The target was a uracil-DNA glycosylase from Mycoplasmatota, with the sequence: MKDSWLNILQSEGKKEYFQKIISKLSQAEKEGEIYPEQTKMFRAFEFFQVNQTKVVFLGQDPYPSKGFADGLAFSSMNQKERPKSLQNIFLELKKDYPEVLLKSNSLDNWAKQGVLLLNTQLTVSSGKANSHKNFGWENFIIQVLKEVDKANENVVYVALGNKAYETYLKANIKINKMLRLSHPSPLSYNKSFKDGHLFLKINQRLKELNQQEIDFSTK

The starting binder was a nanobody (VHH), with the sequence: QVQLVESGGGLVQPGGSLRLSCAASGFLGIFTVRSWVRQAPGEGFEWVSSIFFSNHTRDGDSAKGRFTTSRDDAKNTLYLQMSNLQPEDTGVYYCATRNLFSDPGEYDSWGQGTQVTVSS

Here is the predicted structure of the unmutated complex.
């Protein structure tokens, strides 16, 4: 974890709501496996400092199946099976960039370029999607988003679905900094994520901000 | 309630290497910071290094470039790989734990220490 993110975690960790997260995590760990593994829980914060954030993607929670969650939203360490939302992301990515190389299900290459791949719940119980919804993670994530926006005025916020949009609003992120589409899950893909040209729009926005474009290939 | 037991100390010549181990018995909380702290004869405690729950490490000035801190979660063990040891590194080496959110330097548990002596 880079120092600027660690400072946020240490400050928030002294607050009562965060002590509740710790207590609930301890209880959940006694009841079964939690994903991602402990060393990857804050992996989204390992690639760059807060003020180096260029693009934010919000996911909901980690994949609940063993061997999938790698600490980055939408990303998976499973090389043999692609999660359905990631499959739809890659389908639309190939429409925007027909020559893109998608060599793995890991989005580490995006994160290395300043893409914050952040779940609003950083943990999940094995086999039980959304099981940590009420642990208090949202309060922490809202504060993280506020610090990102305070540290850099040129961030592109990707709002995939109503929950991500509402989370950005709670963090006081201005609507004109957002790119809003439906969620890539199979249930909402056809609403506006399909043919939404998200990846072209991200890079056009970055170009307008005099920022280097993101190479969305995976390695 | 966590018990910490250091091992791997001993007598070594200047320029030599040692690997210290700290075995923990009992449960370490999710946000536990594990540290190496040393005390030279007749001196106060000096922070050597810390490892965070994320495997991020921070090193004190005396450790930079010479010491590597690591852990093995399956064995519940903390390691300090020391290289290019000098007489000034002589002392008792302790492992200690604190919660990430407690004040720096406020350790909840300490081991009994292991002696490192660097002498020709």
């Amino acid at each position: 974890m880079k120092d600027s993110w660690l400072n946020i975690l240490q400050s928030e960790g002294k607050k009562e709501y965060f002590q509740k997260i710790i207590s609930k995590l301890s209880q959940a760990e006694k009841e079964g496996e939690i994903y991602p593994e402990q060393t990857k829980m804050f992996r989204a914060f390992e690639f760059f400092q807060v003020n180096q954030t260029k693009v934010v993607f919000l996911g909901q929670d980690p994949y609940p199946s063993k061997g999938f969650a790698d600490g980055l939203a939408f990303s998976s360490m499973n090389q043999k099976e692609r999660p359905k939302s990631l499959q739809n992301i890659f389908l639309e990515l190939k429409k925007d960039y027909p020559e893109v190389l998608l060599k793995s299900n890991s989005l580490d290459n995006w994160a290395k370029q300043g893409v914050l791949l952040l779940n609003t719940q950083l943990t999940v119980s094995s086999g039980k999607a959304n099981s940590h919804k009420n642990f208090g993670w949202e309060n922490f994530i809202i504060q993280v988003l506020k610090e990102v926006d305070k540290a850099n005025e040129n961030v592109v916020y990707v709002a995939l679905g109503n929950k991500a949009y509402e989370t950005y609003l709670k963090a006081n992120i201005k609507i004109n900094k957002m790119l809003r589409l439906s969620h890539p899950s199979p249930l909402s893909y056809n609403k506006s994520f399909k043919d939404g040209h998200l990846f072209l729009k991200i890079n056009q926005r970055l170009k307008e901000l005099n920022q280097q474009e993101i190479d969305f290939s995976t390695k | 309630q966590v018990q910490l037991v250091e091992s791997g100390g001993g007598l070594v010549q200047p320029g030599g290497s040692l690997r210290l181990s700290c075995a923990a018995s009992g449960f370490l909380g999710i946000f536990t910071v594990r540290s190496w702290v040393r005390q030279a004869p007749g001196e106060g405690f000096e922070w050597v290094s810390s490892i965070f729950f994320s495997n991020h490490t921070r090193d004190g000035d005396s450790a930079k470039g010479r010491f590597t801190t690591s852990r093995d979660d399956a064995k519940n063990t903390l390691y300090l790989q020391m290289s290019n040891l000098q007489p000034e590194d002589t002392g008792v080496y302790y492992c200690a734990t604190r919660n990430l959110f407690s004040d720096p330097g406020e350790y909840d548990s300490w081991g009994q220490g292991t002696q490192v002596t660097v002498s020709s």

The site was a largely helical surface on which target Leu6, Leu9, Phe18, Ile22, Leu25 and Phe42 formed a hydrophobic patch, accompanied by polar residues such as Asp3, Gln10 and Gln38. The nanobody reached it with all three of its binding loops, CDR1, CDR2 and CDR3. Residues are numbered sequentially along each chain, not by an antibody scheme.

All structures and binding outcomes described here were computed, and none was measured in an experiment. Each design was made from, and compared with, the best one so far, called the working design. Swaps always refer to binder residues and were carried forward only where stated.

## Design 1

The first design combined Ile30→Thr, Phe31→Ile and His56→Met. Ile30 had rested against target Leu25 and Gln38, with a backbone hydrogen bond to the latter. Phe31 had packed against target Phe18, Ile22 and Phe42, while His56 grazed target Met1 and Asp3. The design ranked worse. It could not be placed reliably on the target. Loss of the ring at position 31 may have contributed, but the swaps were not separated.

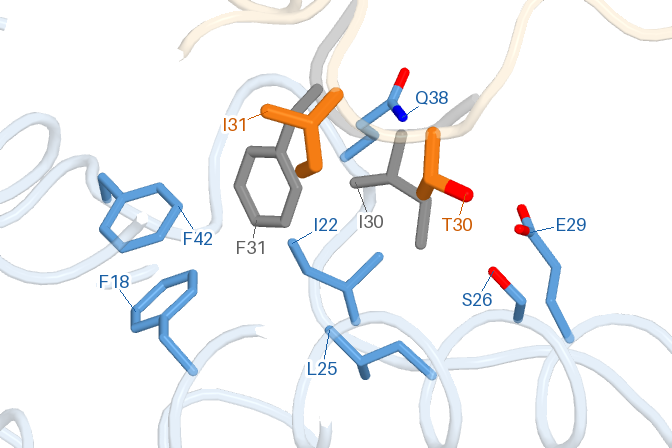
Ile30→Thr and Phe31→Ile laid onto the earlier pose, with old side chains in gray, new ones in orange and target residues, including Phe18, Leu25 and Phe42, in blue. In every panel, a dashed line is a polar contact in that particular model; some don't hold up in repeat predictions, and the text doesn't count them.

## Design 2

Phe31→Tyr, Phe52→Leu and Arg58→Phe changed, respectively, the ring on the hydrophobic patch, a contact with target Leu6 and a salt bridge to target Asp3. This combination came out far behind in the prediction. No dependable pose emerged, though burying a hydroxyl and losing a charge pair were both plausible costs.

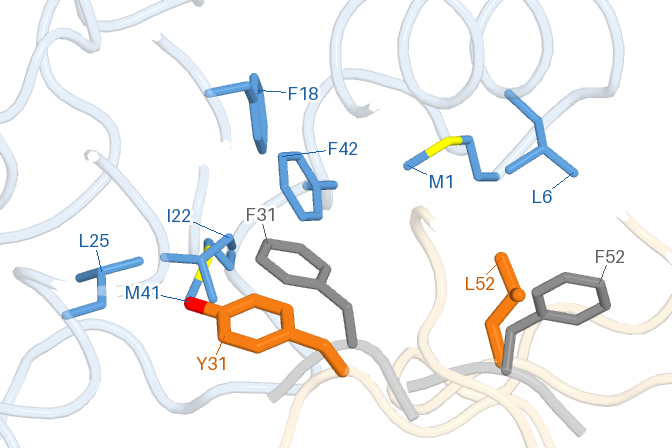
Phe31→Tyr and Phe52→Leu with target Leu6, Phe18, Ile22 and Phe42.

## Design 3

Ile30→Gln and Phe52→Tyr, at positions touching target Leu25, Gln38 and Leu6, accompanied Phe101→Met. In CDR3, Phe101 had lain across target Leu9, Gln10, Gly13, Phe18 and Ile22. The result ranked far worse, and its binding geometry was uncertain. Target Gly13 has no side chain, so the surface there may suit a flat ring better than a flexible methionine.

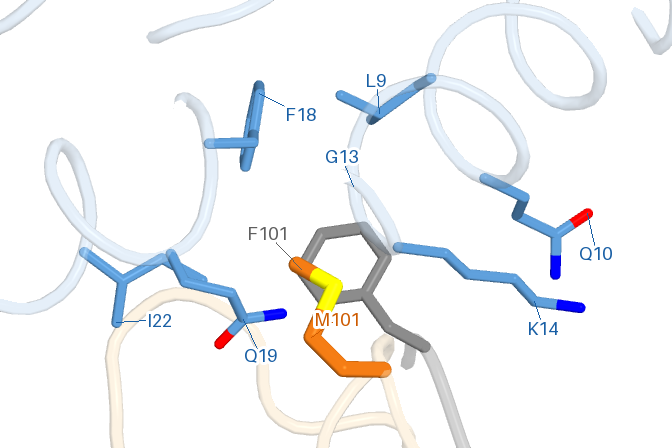
Phe101→Met with target Leu9, Gly13, Phe18 and Ile22.

## Design 4

Phe53→Asn, Asn55→Ile and Arg58→Asn all fell in CDR2. Phe53 had contacted target Leu9 and Phe42, Asn55 had brushed target Thr39, and Arg58 had paired with target Asp3. The ranking was about the same. Asn53 met target Thr39, Ile55 grazed target Lys2, and the salt bridge disappeared. A new backbone hydrogen bond from binder Gly29 to target Gln38 may have compensated, along with packing of Ile30 on target Glu29 and Phe52 on target Phe42.

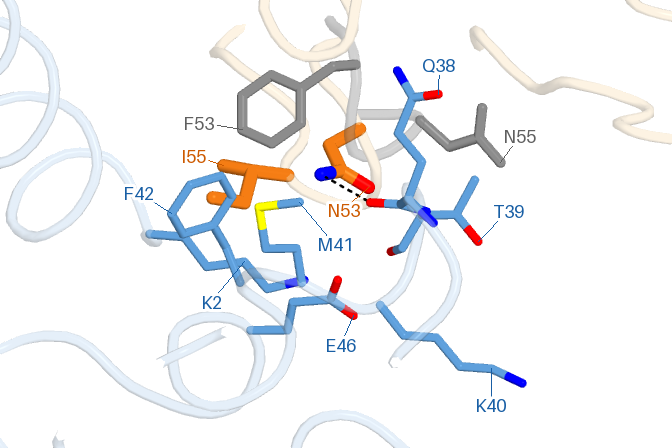
Phe53→Asn and Asn55→Ile with target Lys2, Thr39 and Phe42.

## Design 5

Asn55→Lys, Arg58→Tyr and Phe101→His altered the light contact with target Thr39, the salt bridge to target Asp3 and the ring over target Gly13. The design came out behind and lacked a trustworthy pose. Histidine kept a ring at position 101, but perhaps one too small and polar for that surface.

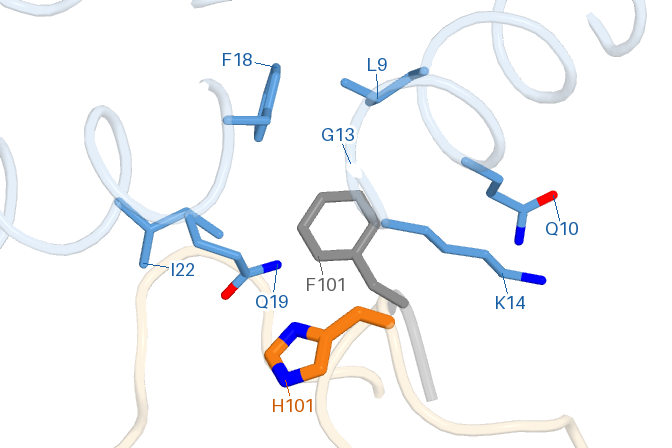
Phe101→His laid onto the earlier pose, with target Leu9, Gly13 and Phe18.

## Design 6

Phe31→Lys, Arg58→Ile and Phe101→Tyr replaced both rings touching target Phe18 and Ile22, as well as the partner of target Asp3. The prediction put this design far behind. Its contacts could not be assigned, but a lysine charge among nonpolar side chains was a likely liability.

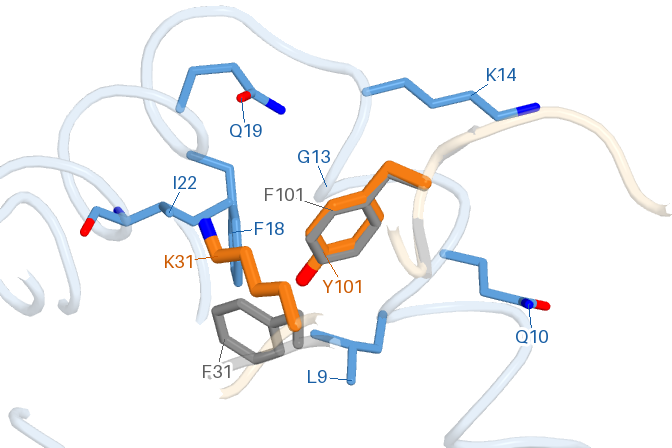
Phe101→Tyr and Phe31→Lys laid onto the earlier pose, with target Gly13, Phe18 and Ile22.

## Design 7

Gly29→Ser was combined with Phe53→Val and Phe101→Ile. Gly29 had only skimmed target Gln38, whereas the two rings had covered target residues including Leu9, Phe18 and Phe42. This design ranked worse, with no well-defined placement. Valine and isoleucine are hydrophobic but branch near the backbone, and they may have lacked the reach of the rings.

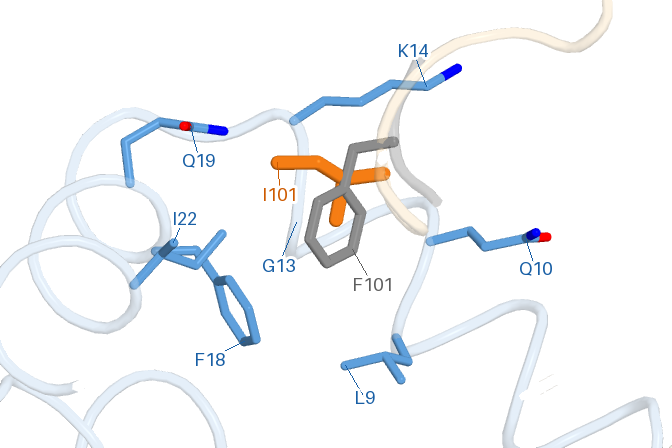
Phe101→Ile with target Leu9, Gly13, Phe18 and Ile22.

## Design 8

Phe31→Trp and Phe52→Met, at positions facing the hydrophobic patch, came with Leu100→Gln. Leu100 had sat against target Leu6, Leu9 and Gln10. Together the swaps ranked far worse, and the complex could not be modelled with confidence. Extra bulk at position 31 or polarity at position 100 could have disturbed the packing.

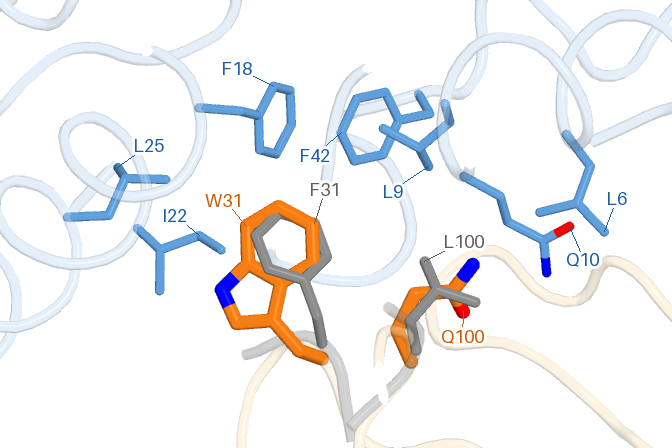
Phe31→Trp and Leu100→Gln with target Leu6, Leu9, Phe18 and Phe42.

## Design 9

Asn55→Ala shortened a side chain that had just reached target Thr39. The prediction was essentially unchanged. Alanine made no persistent contact, suggesting that the asparagine contributed little at this stage.

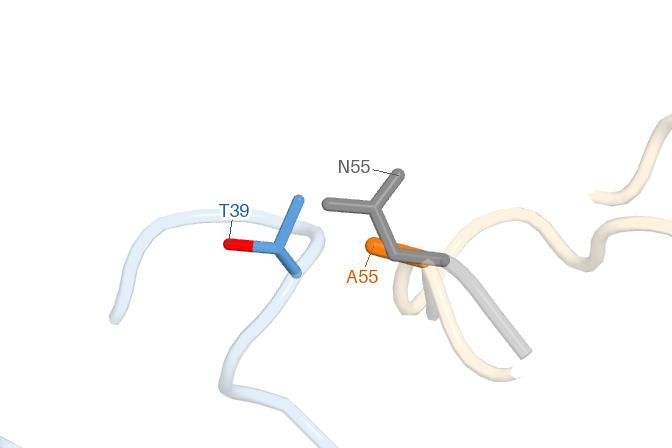
Asn55→Ala with target Thr39.

## Design 10

Gly29→Asn added a side chain where glycine had grazed target Gln38. It ranked about level with the working design. The asparagine found no stable partner on the target, which probably explained the tolerance.

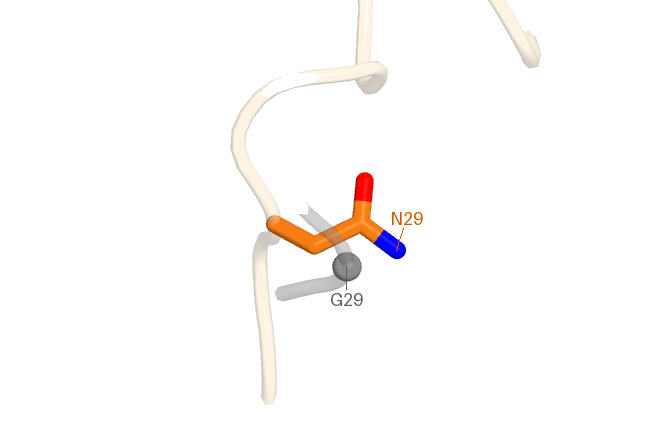
Gly29→Asn, with no target residue close enough to be drawn.

## Design 11

Ser54→Phe enlarged a CDR2 residue that had made only glancing contact with target Met1, Thr39 and Glu46. It came out ahead in the prediction and became the working design. Phe54 packed against target Met1 and Leu6, and binder His56 gained a hydrogen bond to the backbone of target Met1. These additions apparently outweighed the loss of contact between binder Phe53 and target Leu9.

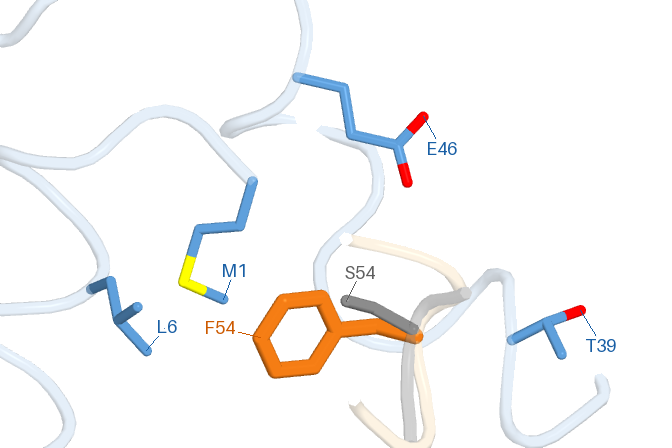
Ser54→Phe with target Met1, Leu6, Thr39 and Glu46.

## Design 12

Phe53→Leu replaced a ring that now rested on target Gln38 and Phe42. The design ranked worse. Leucine retained only target Phe42, and a new salt bridge between binder Asp103 and target Lys14 seemingly did not make up for the reduced packing.

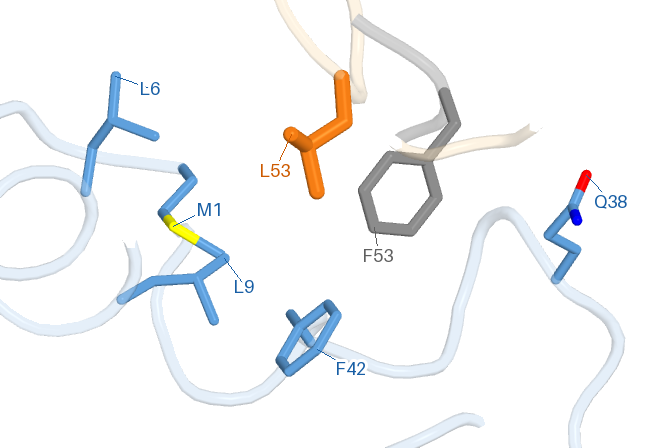
Phe53→Leu with target Leu9, Gln38 and Phe42.

## Design 13

Ile30→Thr was tried alone, at the position contacting target Leu25 and Gln38. The ranking hardly moved. Thr30 hydrogen-bonded to target Glu29 and packed against target Gln38 and Met41. Binder Phe27 reached target Lys30, and binder Arg71 bonded to target Gln38. However, Phe52 left target Leu6 and His56 lost its bond to target Met1, so gains and losses may have cancelled.

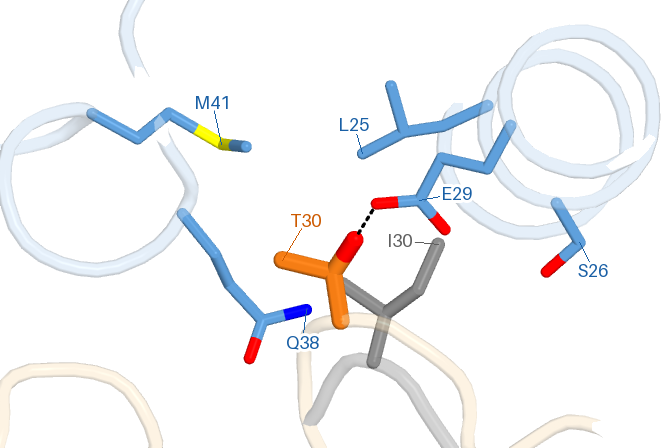
Ile30→Thr with target Leu25, Glu29, Gln38 and Met41.

## Design 14

Phe31→Leu removed the ring lying against target Phe18, Ile22 and Phe42. This single swap came out behind and left no reliable pose. Because leucine is also nonpolar, the result suggested that the size and flat shape of phenylalanine mattered here.

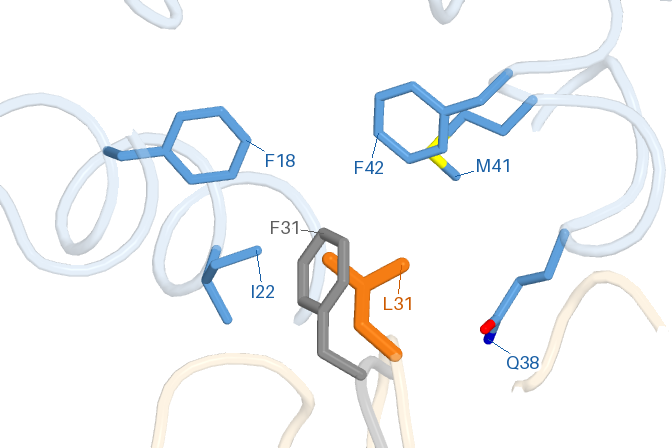
Phe31→Leu with target Phe18, Ile22 and Phe42.

## Design 15

Ile30→Thr and Phe53→Leu were combined with His56→Tyr. Ile30 had touched target Leu25 and Gln38, Phe53 had touched target Gln38 and Phe42, and His56 had bonded to the backbone of target Met1. The design ranked better, and all three swaps were carried forward.

Tyr56 packed against target Met1 and Glu46 and hydrogen-bonded to the latter. Thr30 bonded to target Glu29 while contacting target Leu25 and Met41, and Leu53 lay on target Met1 and Phe42. Elsewhere, Phe27 gained target Ser26 and Lys30, Phe54 traded target Met1 and Leu6 for Gln38, and Leu100 lost target Leu9. Since neither of the other swaps had helped alone, the tyrosine probably made the difference, either directly or in combination with them.

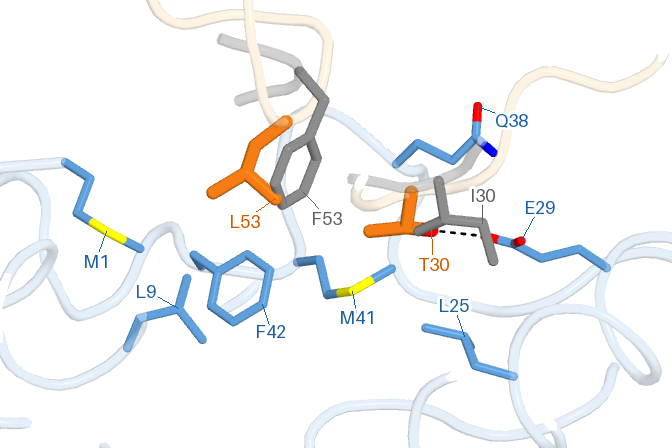
Ile30→Thr and Phe53→Leu with target Met1, Leu25, Glu29 and Phe42.

## Design 16

Phe27→Met, Leu53→Met and Phe54→Ala were made together. Phe27 had covered target Ser26, Glu29 and Lys30, Leu53 had met target Met1 and Phe42, and Phe54 had leaned on target Gln38. The prediction placed this design behind. Met27 made no lasting contact, Met53 added target Leu9, and Ala54 touched target Thr39, which binder Asn55 no longer packed against. Thr30 gained a hydrogen bond to target Gln38 but lost target Leu25. Removing the two rings was a plausible cause.

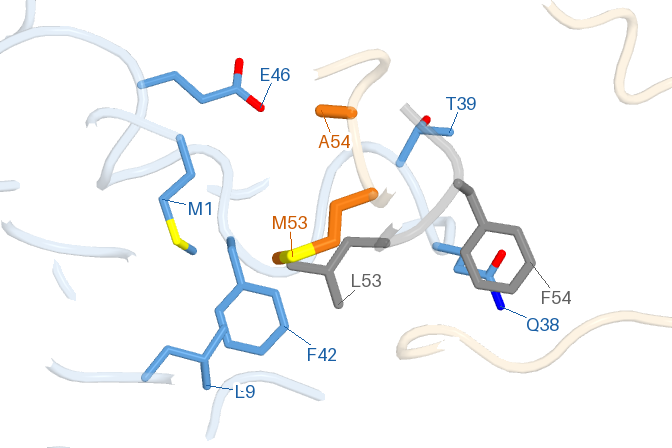
Leu53→Met and Phe54→Ala with target Met1, Leu9, Thr39 and Phe42.

## Design 17

Of the residues changed by Phe52→Leu, Thr57→Ile and Arg98→Ser, only Phe52 had held a steady contact, with target Leu6. The combination came out ahead and became the working design. Leu52 kept that contact, while Ile57 and Ser98 had no stable target partner. Binder Leu53 and Leu100 both gained target Leu9, and Thr30 bonded to target Gln38. The loops may have settled more closely, but the contacts did not reveal which swap was responsible.

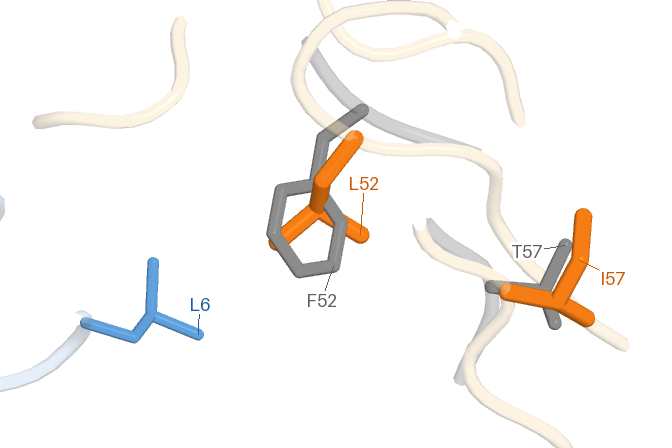
Phe52→Leu and Thr57→Ile with target Leu6.

## Design 18

This design carried Phe27→Ser, Arg58→Asp and Leu100→Phe. Phe27 had lain on target Ser26, Glu29 and Lys30, and Arg58 had engaged target Asp3 and the Met1 backbone. Leu100 had packed against target Leu6, Leu9 and Gln10, with a backbone hydrogen bond to the last. The design ranked far worse.

Ser27 and Asp58 lost steady contact, and Phe100 kept the packing without the hydrogen bond. Phe54 gained target Met1, Leu9 and Phe42, while Leu53 lost the first two and Phe31 lost target Leu25. Repulsion between Asp58 and target Asp3 may have compounded the lost contacts.

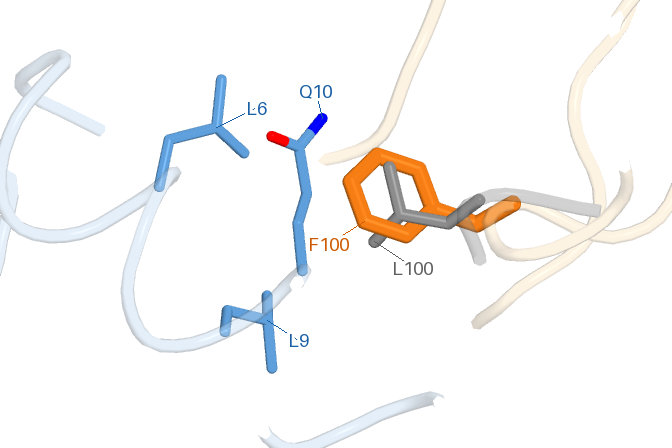
Leu100→Phe with target Leu6, Leu9 and Gln10.

## Overall result

Design 17 was the best overall and ranked far better than the starting nanobody. It carried Ile30→Thr, Phe52→Leu, Phe53→Leu, Ser54→Phe, His56→Tyr, Thr57→Ile and Arg98→Ser, and its interface was predicted with confidence.

Its sequence was: QVQLVESGGGLVQPGGSLRLSCAASGFLGTFTVRSWVRQAPGEGFEWVSSILLFNYIRDGDSAKGRFTTSRDDAKNTLYLQMSNLQPEDTGVYYCATSNLFSDPGEYDSWGQGTQVTVSS

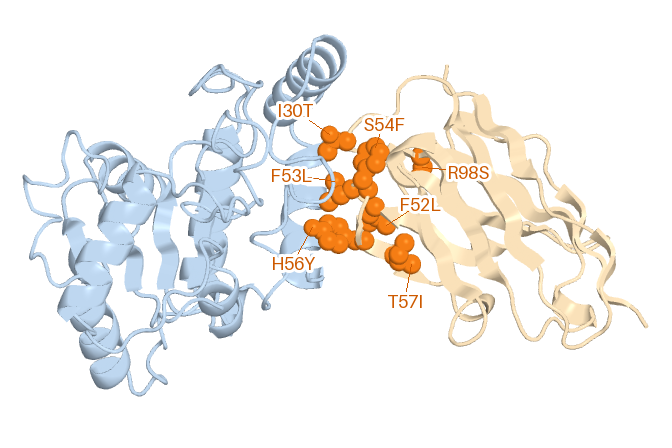
The final complex, with the target in pale blue, the binder in pale orange and side chains that differ from the start as orange spheres.

The predictions favored a hydrophobic core of binder Phe31 and Phe101 against target Phe18 and Ile22, with leucines at 52, 53 and 100 around target Leu6 and Leu9. Every design that replaced Phe31, Leu100 or Phe101 fell behind, although only position 31 was tested alone. Leucine at 53 depended on context, ranking worse as a single swap.

Around that core, the favored design matched the target's acidic residues with polar partners: binder Thr30 with Glu29, binder Asn55 and Tyr56 with Glu46, and binder Arg58 with Asp3. It also placed phenylalanines at 27 and 54 against the polar edge of the site. Positions 29 and 55 tolerated swaps in the starting nanobody, and the salt bridge was once lost without net cost. On balance, the predictions favored keeping both central phenylalanines and refining CDR2, while avoiding smaller, bulkier or more polar replacements at 31 and 101 and, more tentatively, an acidic residue opposite target Asp3.